The starting design was a 115-residue nanobody that sat against a stretch of helices and loops in its target, a glutaredoxin domain-containing protein from Bacillariophyta.

Target sequence: MSEAKKLIVLVSNGCHDRTQSSNQEKAQSWFLSRKVPMIIVDGMDANQREKRNELFEISGIRGNYPQFFFEDKEGSISFFGSFEKIEQLNETSGLPAEVLAQHPEIETWEKVFGSVVESFE

Starting nanobody: QVQLQESGGGLVQPGGSLRLSCAASGSISSLNAAGWYRQPPGKQREWVATILRSSRPLYADSVKGRFAISRDNAKNTVYLQMNDLKPEDTAVYYCNAIRDSRQSWGQGTQVTVSS

Modelled complex:
Amino acid sequence: MSEAKKLIVLVSNGCHDRTQSSNQEKAQSWFLSRKVPMIIVDGMDANQREKRNELFEISGIRGNYPQFFFEDKEGSISFFGSFEKIEQLNETSGLPAEVLAQHPEIETWEKVFGSVVESFE
Amino acid sequence: QVQLQESGGGLVQPGGSLRLSCAASGSISSLNAAGWYRQPPGKQREWVATILRSSRPLYADSVKGRFAISRDNAKNTVYLQMNDLKPEDTAVYYCNAIRDSRQSWGQGTQVTVSS
Repeated sequence: MSEAKKLIVLVSNGCHDRTQSSNQEKAQSWFLSRKVPMIIVDGMDANQREKRNELFEISGIRGNYPQFFFEDKEGSISFFGSFEKIEQLNETSGLPAEVLAQHPEIETWEKVFGSVVESFE
Repeated sequence: QVQLQESGGGLVQPGGSLRLSCAASGSISSLNAAGWYRQPPGKQREWVATILRSSRPLYADSVKGRFAISRDNAKNTVYLQMNDLKPEDTAVYYCNAIRDSRQSWGQGTQVTVSS
């Protein structure tokens, strides 16, 4: 099990791009159904503009939503990926152990998100 | 719950080919994965091939290069093309599907490779 971490999800509520809006909804639904806690940062919220800009600098990606980050106990934030990364993990979620044993290159949902917590205790 | 029905099994000579079909009771486009397992006589069931939602195939080492998994979303059917069949491929072949972390299994179809 990896060390405890928080999941930050950068979204844009009010985005006119139907694909990005749909992707945000899908990813959030997958996290909710698996009880993975999320810290939502809304790029359209004026009170969160500074945080959004910090996340854009970390990923090097602007104007493409959603984006996913991990925060460690020290408060250091790292970029995990865009929607495609989450979609790939969702796709391989729950594959049987015998399949995964012959394909060790497959990163699993449980390995990546199993250590996500709401708060550091 | 997805119901699965296999067909296409039979008796075939070594070096021959056979195509298995797995008909699903619902849309396969929403499945996380679908695939094939087999149970040789007197042995435990073993994984053969899986096709992911993206259509990316995964194969067990024992069948790589000889078998090809595919699907037809319009027909809600998953296929296993088996080429260059060998006696050790003799088994009951089961279709498998994963939806929302739940696995569904077919009843199996017998494949016998014998001269």

All structures and binding effects were computed, not measured. Residues are numbered sequentially along each chain.

In the binder's CDR2, Leu52 lay against target Glu91 and Leu95, Arg53 and Ser54 hydrogen-bonded to Glu91, Arg56 paired with target Glu105, and Leu58 rested on target His103 and Ile106. Framework residues Tyr37, Trp47 and Asp61 met the target helix spanning Glu98 to Gln102, while CDR3 reached target Pro96 through Ile98. Each subsequent design was made from, and compared with, the best design so far.

The first substitution, serine 54 to histidine, sent computed binding sharply down. Ser54 had bonded to target Glu91 through both backbone and side chain, whereas the variant had no reliable pose. A bulky ring probably could not fit where the small hydroxyl met the carboxylate.

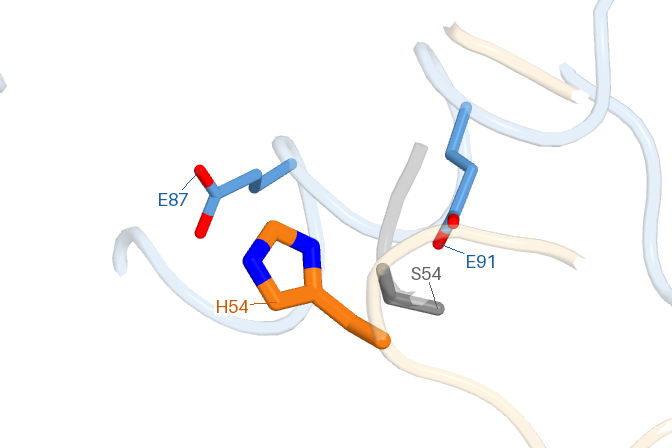
Serine 54 to histidine, with the old side chain in gray, the new one in orange, and target Glu87 and Glu91 in blue. These views use one predicted model apiece and draw its polar contacts as dashes; the text follows the consensus of the predictions, so the two can differ.

A design combining asparagine 32 to threonine, leucine 52 to isoleucine and isoleucine 98 to proline greatly underperformed in silico. Asn32 in CDR1 had only brushed target Asn90, Glu91 and Ser93, while the other two had supplied nonpolar packing. The variant could not be placed with confidence, and no single substitution could be blamed.

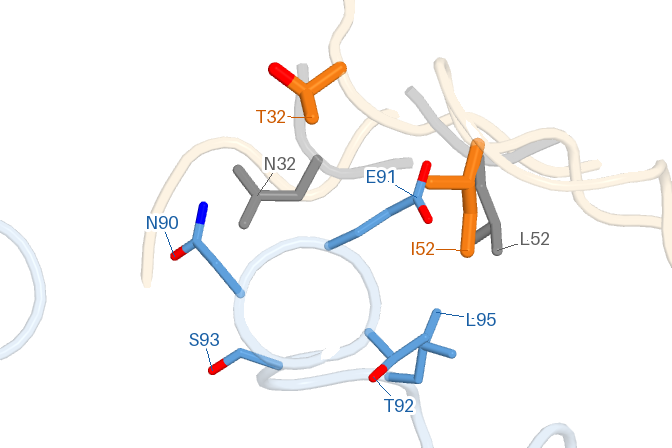
Leucine 52 to isoleucine and asparagine 32 to threonine, overlaid on the earlier pose beside target Asn90 to Ser93 and Leu95.

With leucine 52 to asparagine, the modelled interface deteriorated severely. No dependable pose remained, suggesting that a polar amide could not replace the hydrophobic contact with target Leu95 and the aliphatic part of Glu91.

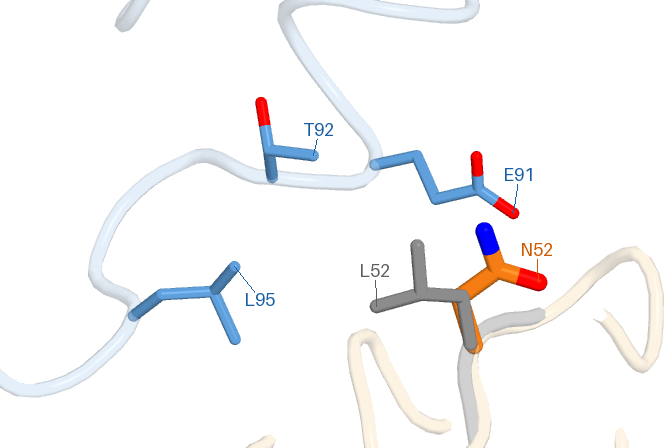
Leucine 52 to asparagine, overlaid on the earlier pose beside target Glu91, Thr92 and Leu95.

Changing isoleucine 98 to glutamine left computed binding about level. This CDR3 position traded packing against target Pro96 for a hydrogen bond to the Gly94 backbone, and binder Trp47 took over from Tyr37 at target Glu98. Gains and losses apparently balanced, and the substitution was not kept.

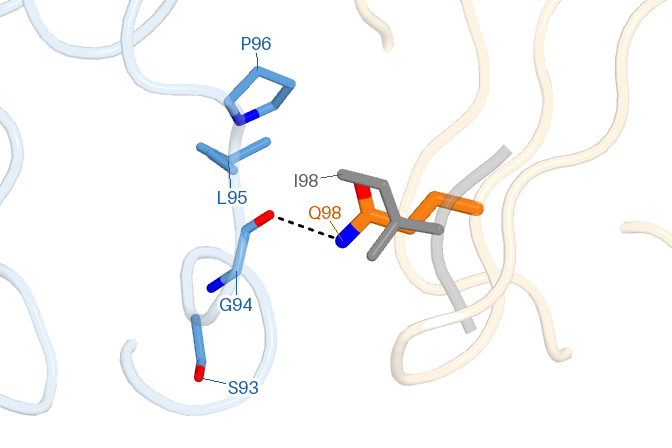
Isoleucine 98 to glutamine, near target Ser93, Gly94, Leu95 and Pro96.

Arginine 56 to asparagine drove computed binding far down. Arg56 had formed a salt bridge with target Glu105, which a short, neutral side chain could not reproduce. That loss may explain why no convincing pose emerged.

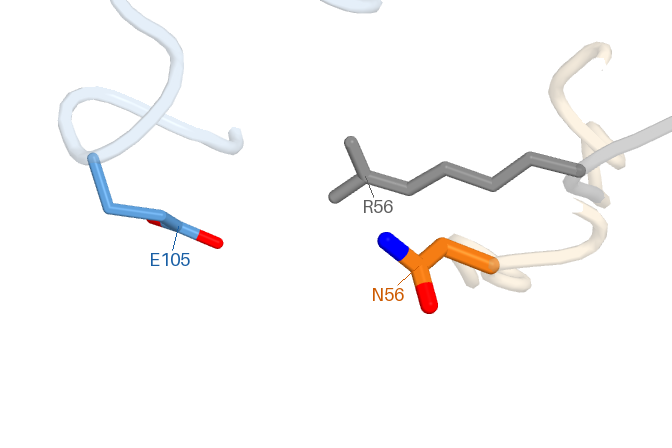
Arginine 56 to asparagine, beside target Glu105.

When tyrosine 59 was changed to serine, the modelled interface improved. Both CDR2 residues hydrogen-bonded to target His103 through their backbone, so the contacts did not explain the gain. This became the best design so far.

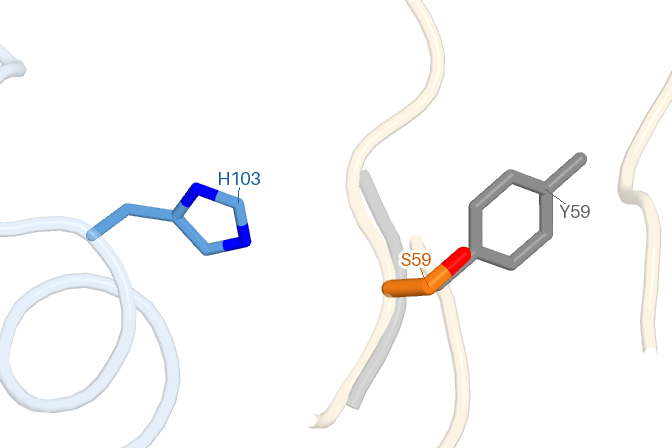
Tyrosine 59 to serine, beside target His103.

On that background, arginine 53 to glutamine made no appreciable difference in silico. Either side chain only grazed target Glu91 in these models, and Arg53 stayed.

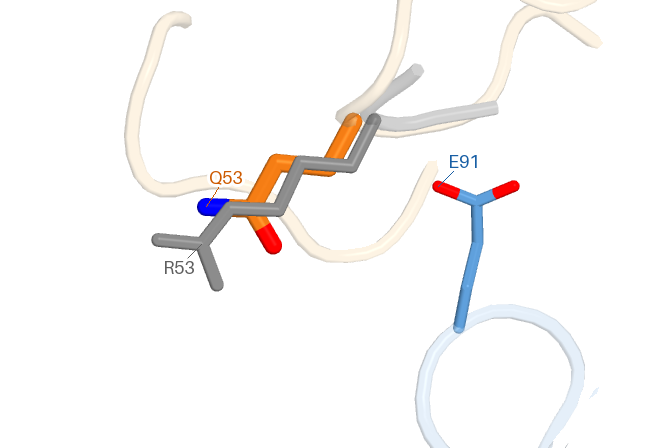
Arginine 53 to glutamine, beside target Glu91.

The design carrying glutamine 103 to histidine in CDR3 underperformed in silico and was dropped. The ring settled against target Pro96, which glutamine had hardly reached, but binder Ile98 lost its own contact there. Binder Asn32 gained a bond to the target Asn90 backbone, and Trp47 replaced Tyr37 at target Glu98. The new contacts seemingly did not repay those lost.

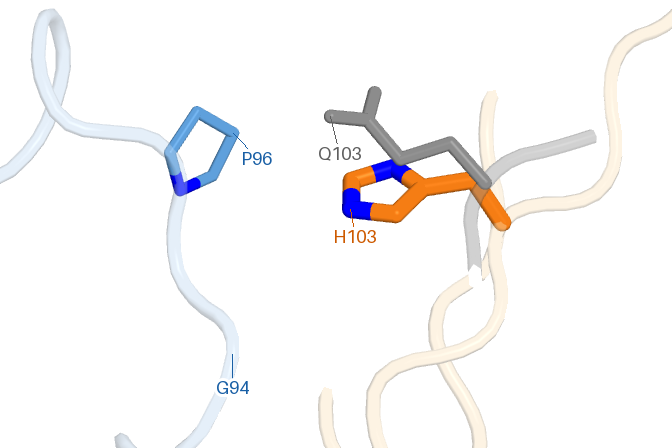
Glutamine 103 to histidine, near target Gly94 and Pro96.

Together, serine 29 to alanine, serine 101 to tyrosine and glutamine 103 to histidine raised computed binding, and all three were carried forward. Position 29 in CDR1 made no lasting contact before or after. Whereas Ser101 had skimmed target Gly94, Tyr101 spread over target Arg34, Ser93 and Gly94 and hydrogen-bonded to Glu110, as suits a broad ring with a polar tip. Binder His103 lay on target Pro96 and now also bonded to the Gly94 backbone. Shifts elsewhere resembled those of the preceding design. Since histidine alone had been unfavorable, the gain appeared to need at least one of its companions, although neither was isolated.

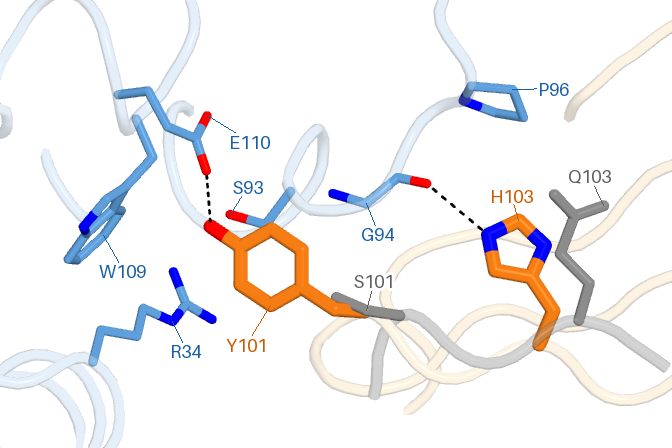
Serine 101 to tyrosine and glutamine 103 to histidine, among target Arg34, Ser93, Gly94, Pro96, Trp109 and Glu110.

Serine 54 to histidine was repeated in this new context, and the modelled interface deteriorated drastically. The two bonds to target Glu91 again gave way to an uncertain pose, consistent with limited room at this site.

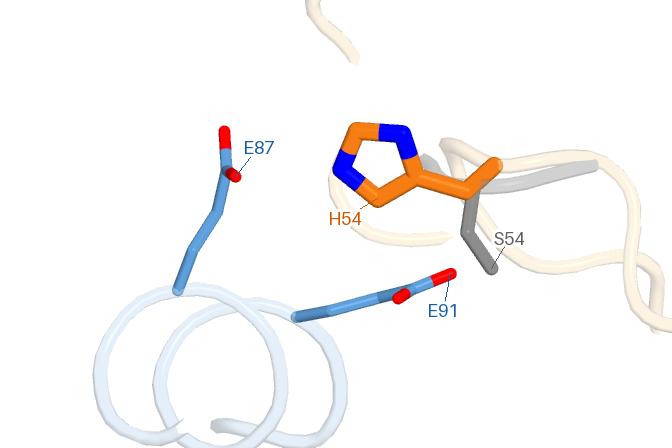
Serine 54 to histidine, near target Glu87 and Glu91.

Reverting serine 59 to tyrosine left computed binding essentially unchanged, so Ser59 remained. The backbone bond to target His103 persisted, and serine's earlier advantage was not evident here.

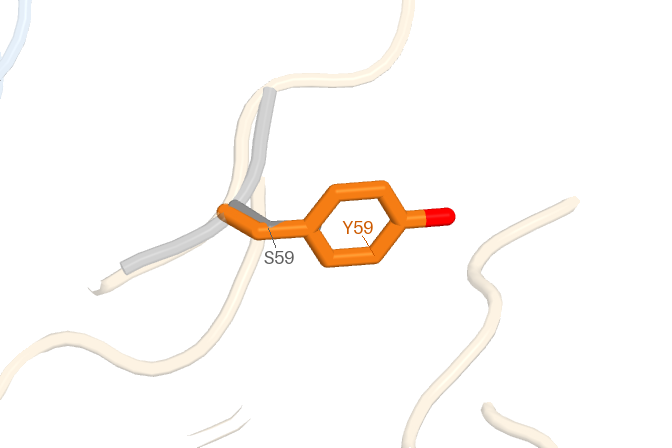
Serine 59 to tyrosine, with no target residue near enough to be drawn.

Arginine 53 to glutamine, made on the same background, outperformed the best design so far in silico and was retained. Arg53 had by now come to lie near target Lys26, another positive charge, whereas neutral Gln53 made a backbone hydrogen bond to target Glu91. Relief of a repulsion not seen earlier could explain why the same substitution had previously been neutral.

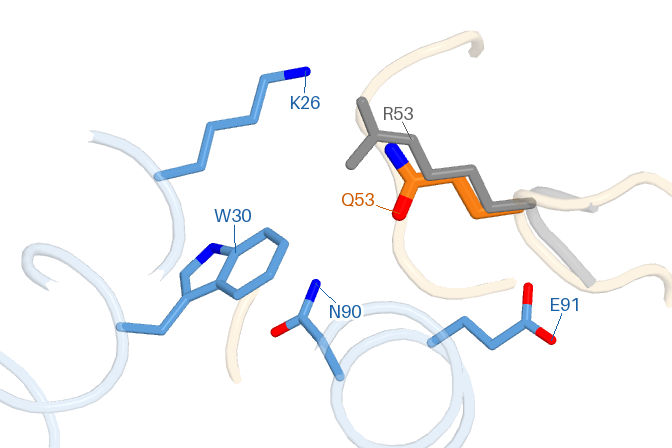
Arginine 53 to glutamine, among target Lys26, Trp30, Asn90 and Glu91.

After serine 59 to lysine, isoleucine 98 to methionine and tyrosine 101 to aspartate, computed binding went down steeply. Lys59 kept the backbone bond to target His103, and Met98 preserved packing against target Gly94 and Leu95. Asp101, however, engaged only target Gly94, giving up Arg34, Ser93 and Glu110, and binder Asp100 lost a salt bridge to Arg34. Replacing a ring with a negative charge near Glu110 was a plausible cause, but was not tested separately.

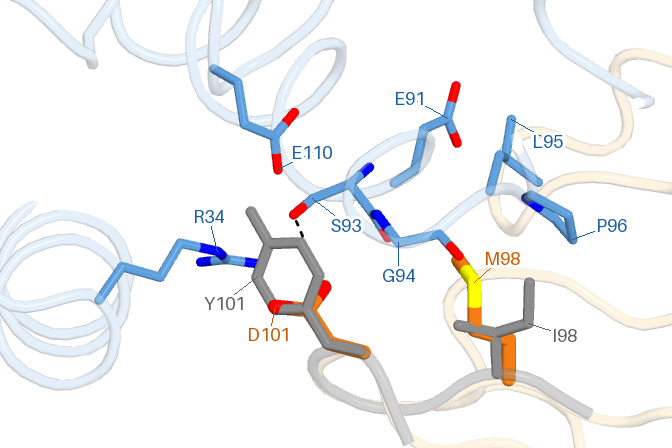
Tyrosine 101 to aspartate and isoleucine 98 to methionine, with target residues including Arg34, Gly94, Leu95 and Glu110.

Another reversion of serine 59 to tyrosine performed on a par in silico and was not adopted. The bond to target His103 survived again, as expected of a main-chain contact.

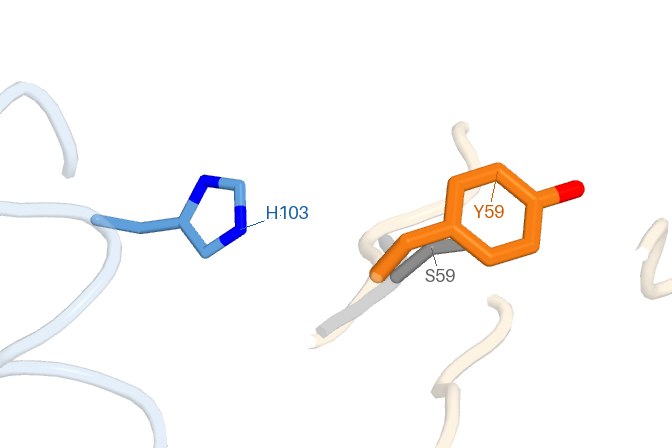
Serine 59 to tyrosine, beside target His103.

Combining leucine 52 to isoleucine, serine 54 to aspartate and aspartate 100 to serine made the modelled interface deteriorate badly, with no trustworthy pose. The original residues had respectively packed against target Glu91, Thr92 and Leu95, bonded to Glu91, and paired with Arg34. Altered shape, repulsion between carboxylates and a missing salt bridge could each have contributed.

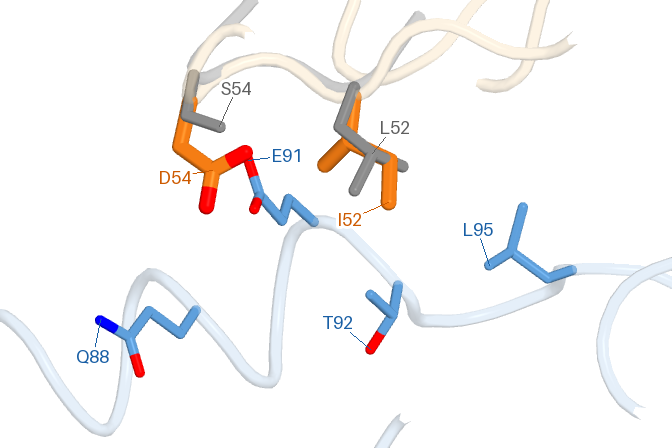
Leucine 52 to isoleucine and serine 54 to aspartate, overlaid on the earlier pose beside target Gln88, Glu91, Thr92 and Leu95.

Leucine 52 to isoleucine by itself underperformed by a wide margin in silico. Ile52 made only glancing contact with target Glu91 and Thr92 and none with Leu95. Binder Gln53 lost its bond to Glu91, and binder Ile98 and His103 lost contacts with target Gly94. Hydrophobicity was evidently not enough: branching closer to the backbone probably disturbed the seating of both loops.

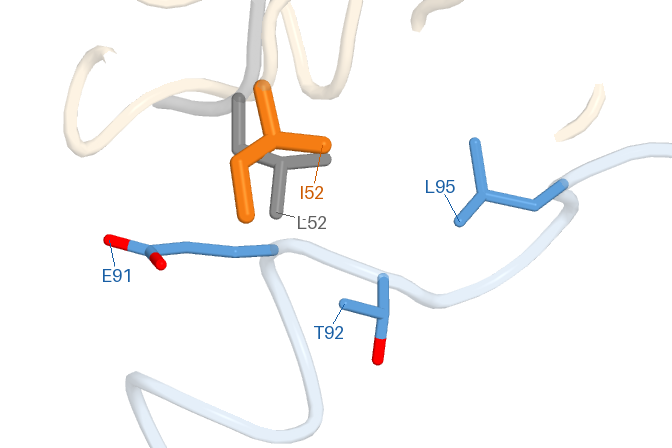
Leucine 52 to isoleucine, near target Glu91, Thr92 and Leu95.

With aspartate 100 to glutamate, tyrosine 101 to serine and histidine 103 to glutamine, all in CDR3, computed binding went far down. Glu100 kept its charge but not the salt bridge to target Arg34, Ser101 had no stable contact, and Gln103 scarcely reached target Pro96. Binder Tyr37 and Ile98 regained their original packing, apparently too little to compensate. The loss could not be divided among the three substitutions.

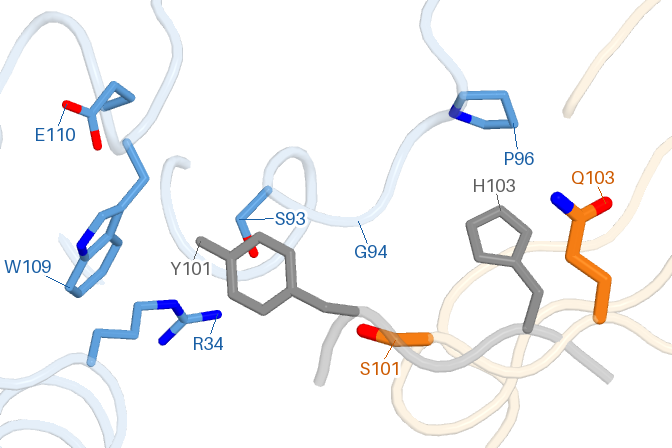
Tyrosine 101 to serine and histidine 103 to glutamine, among target Arg34, Ser93, Gly94, Pro96, Trp109 and Glu110.

The best design overall carried serine 29 to alanine, arginine 53 to glutamine, tyrosine 59 to serine, serine 101 to tyrosine and glutamine 103 to histidine. It far outperformed the starting design in silico, with a confidently predicted interface.

Final nanobody: QVQLQESGGGLVQPGGSLRLSCAASGSIASLNAAGWYRQPPGKQREWVATILQSSRPLSADSVKGRFAISRDNAKNTVYLQMNDLKPEDTAVYYCNAIRDYRHSWGQGTQVTVSS

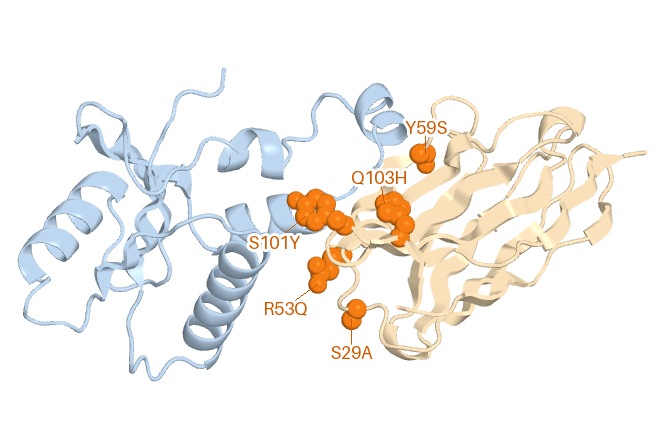
The final complex, with the target in pale blue, the binder in pale orange and side chains differing from the start as orange spheres.

Overall, the predictions favored a binder that held the target's Glu91 to Pro96 segment with both CDR2 and CDR3. In CDR2 they favored leucine at 52, a small hydrogen-bonding serine at 54, arginine at 56 opposite target Glu105, and neutral glutamine at 53 when target Lys26 was near. Binder Trp47 and Leu58 supplied further packing but were never varied. In CDR3, the preferred set was aspartate at 100 beside target Arg34, tyrosine at 101 reaching target Glu110, and histidine at 103 against target Gly94 and Pro96, supported as a combination rather than individually. Binder position 59 accepted serine or tyrosine, and 98 tolerated glutamine in the starting design. The predictions disfavored polar asparagine or beta-branched isoleucine at 52, bulky histidine at 54, a short neutral residue at 56, histidine at 103 introduced alone, and combinations that stripped the aromatic ring from 101.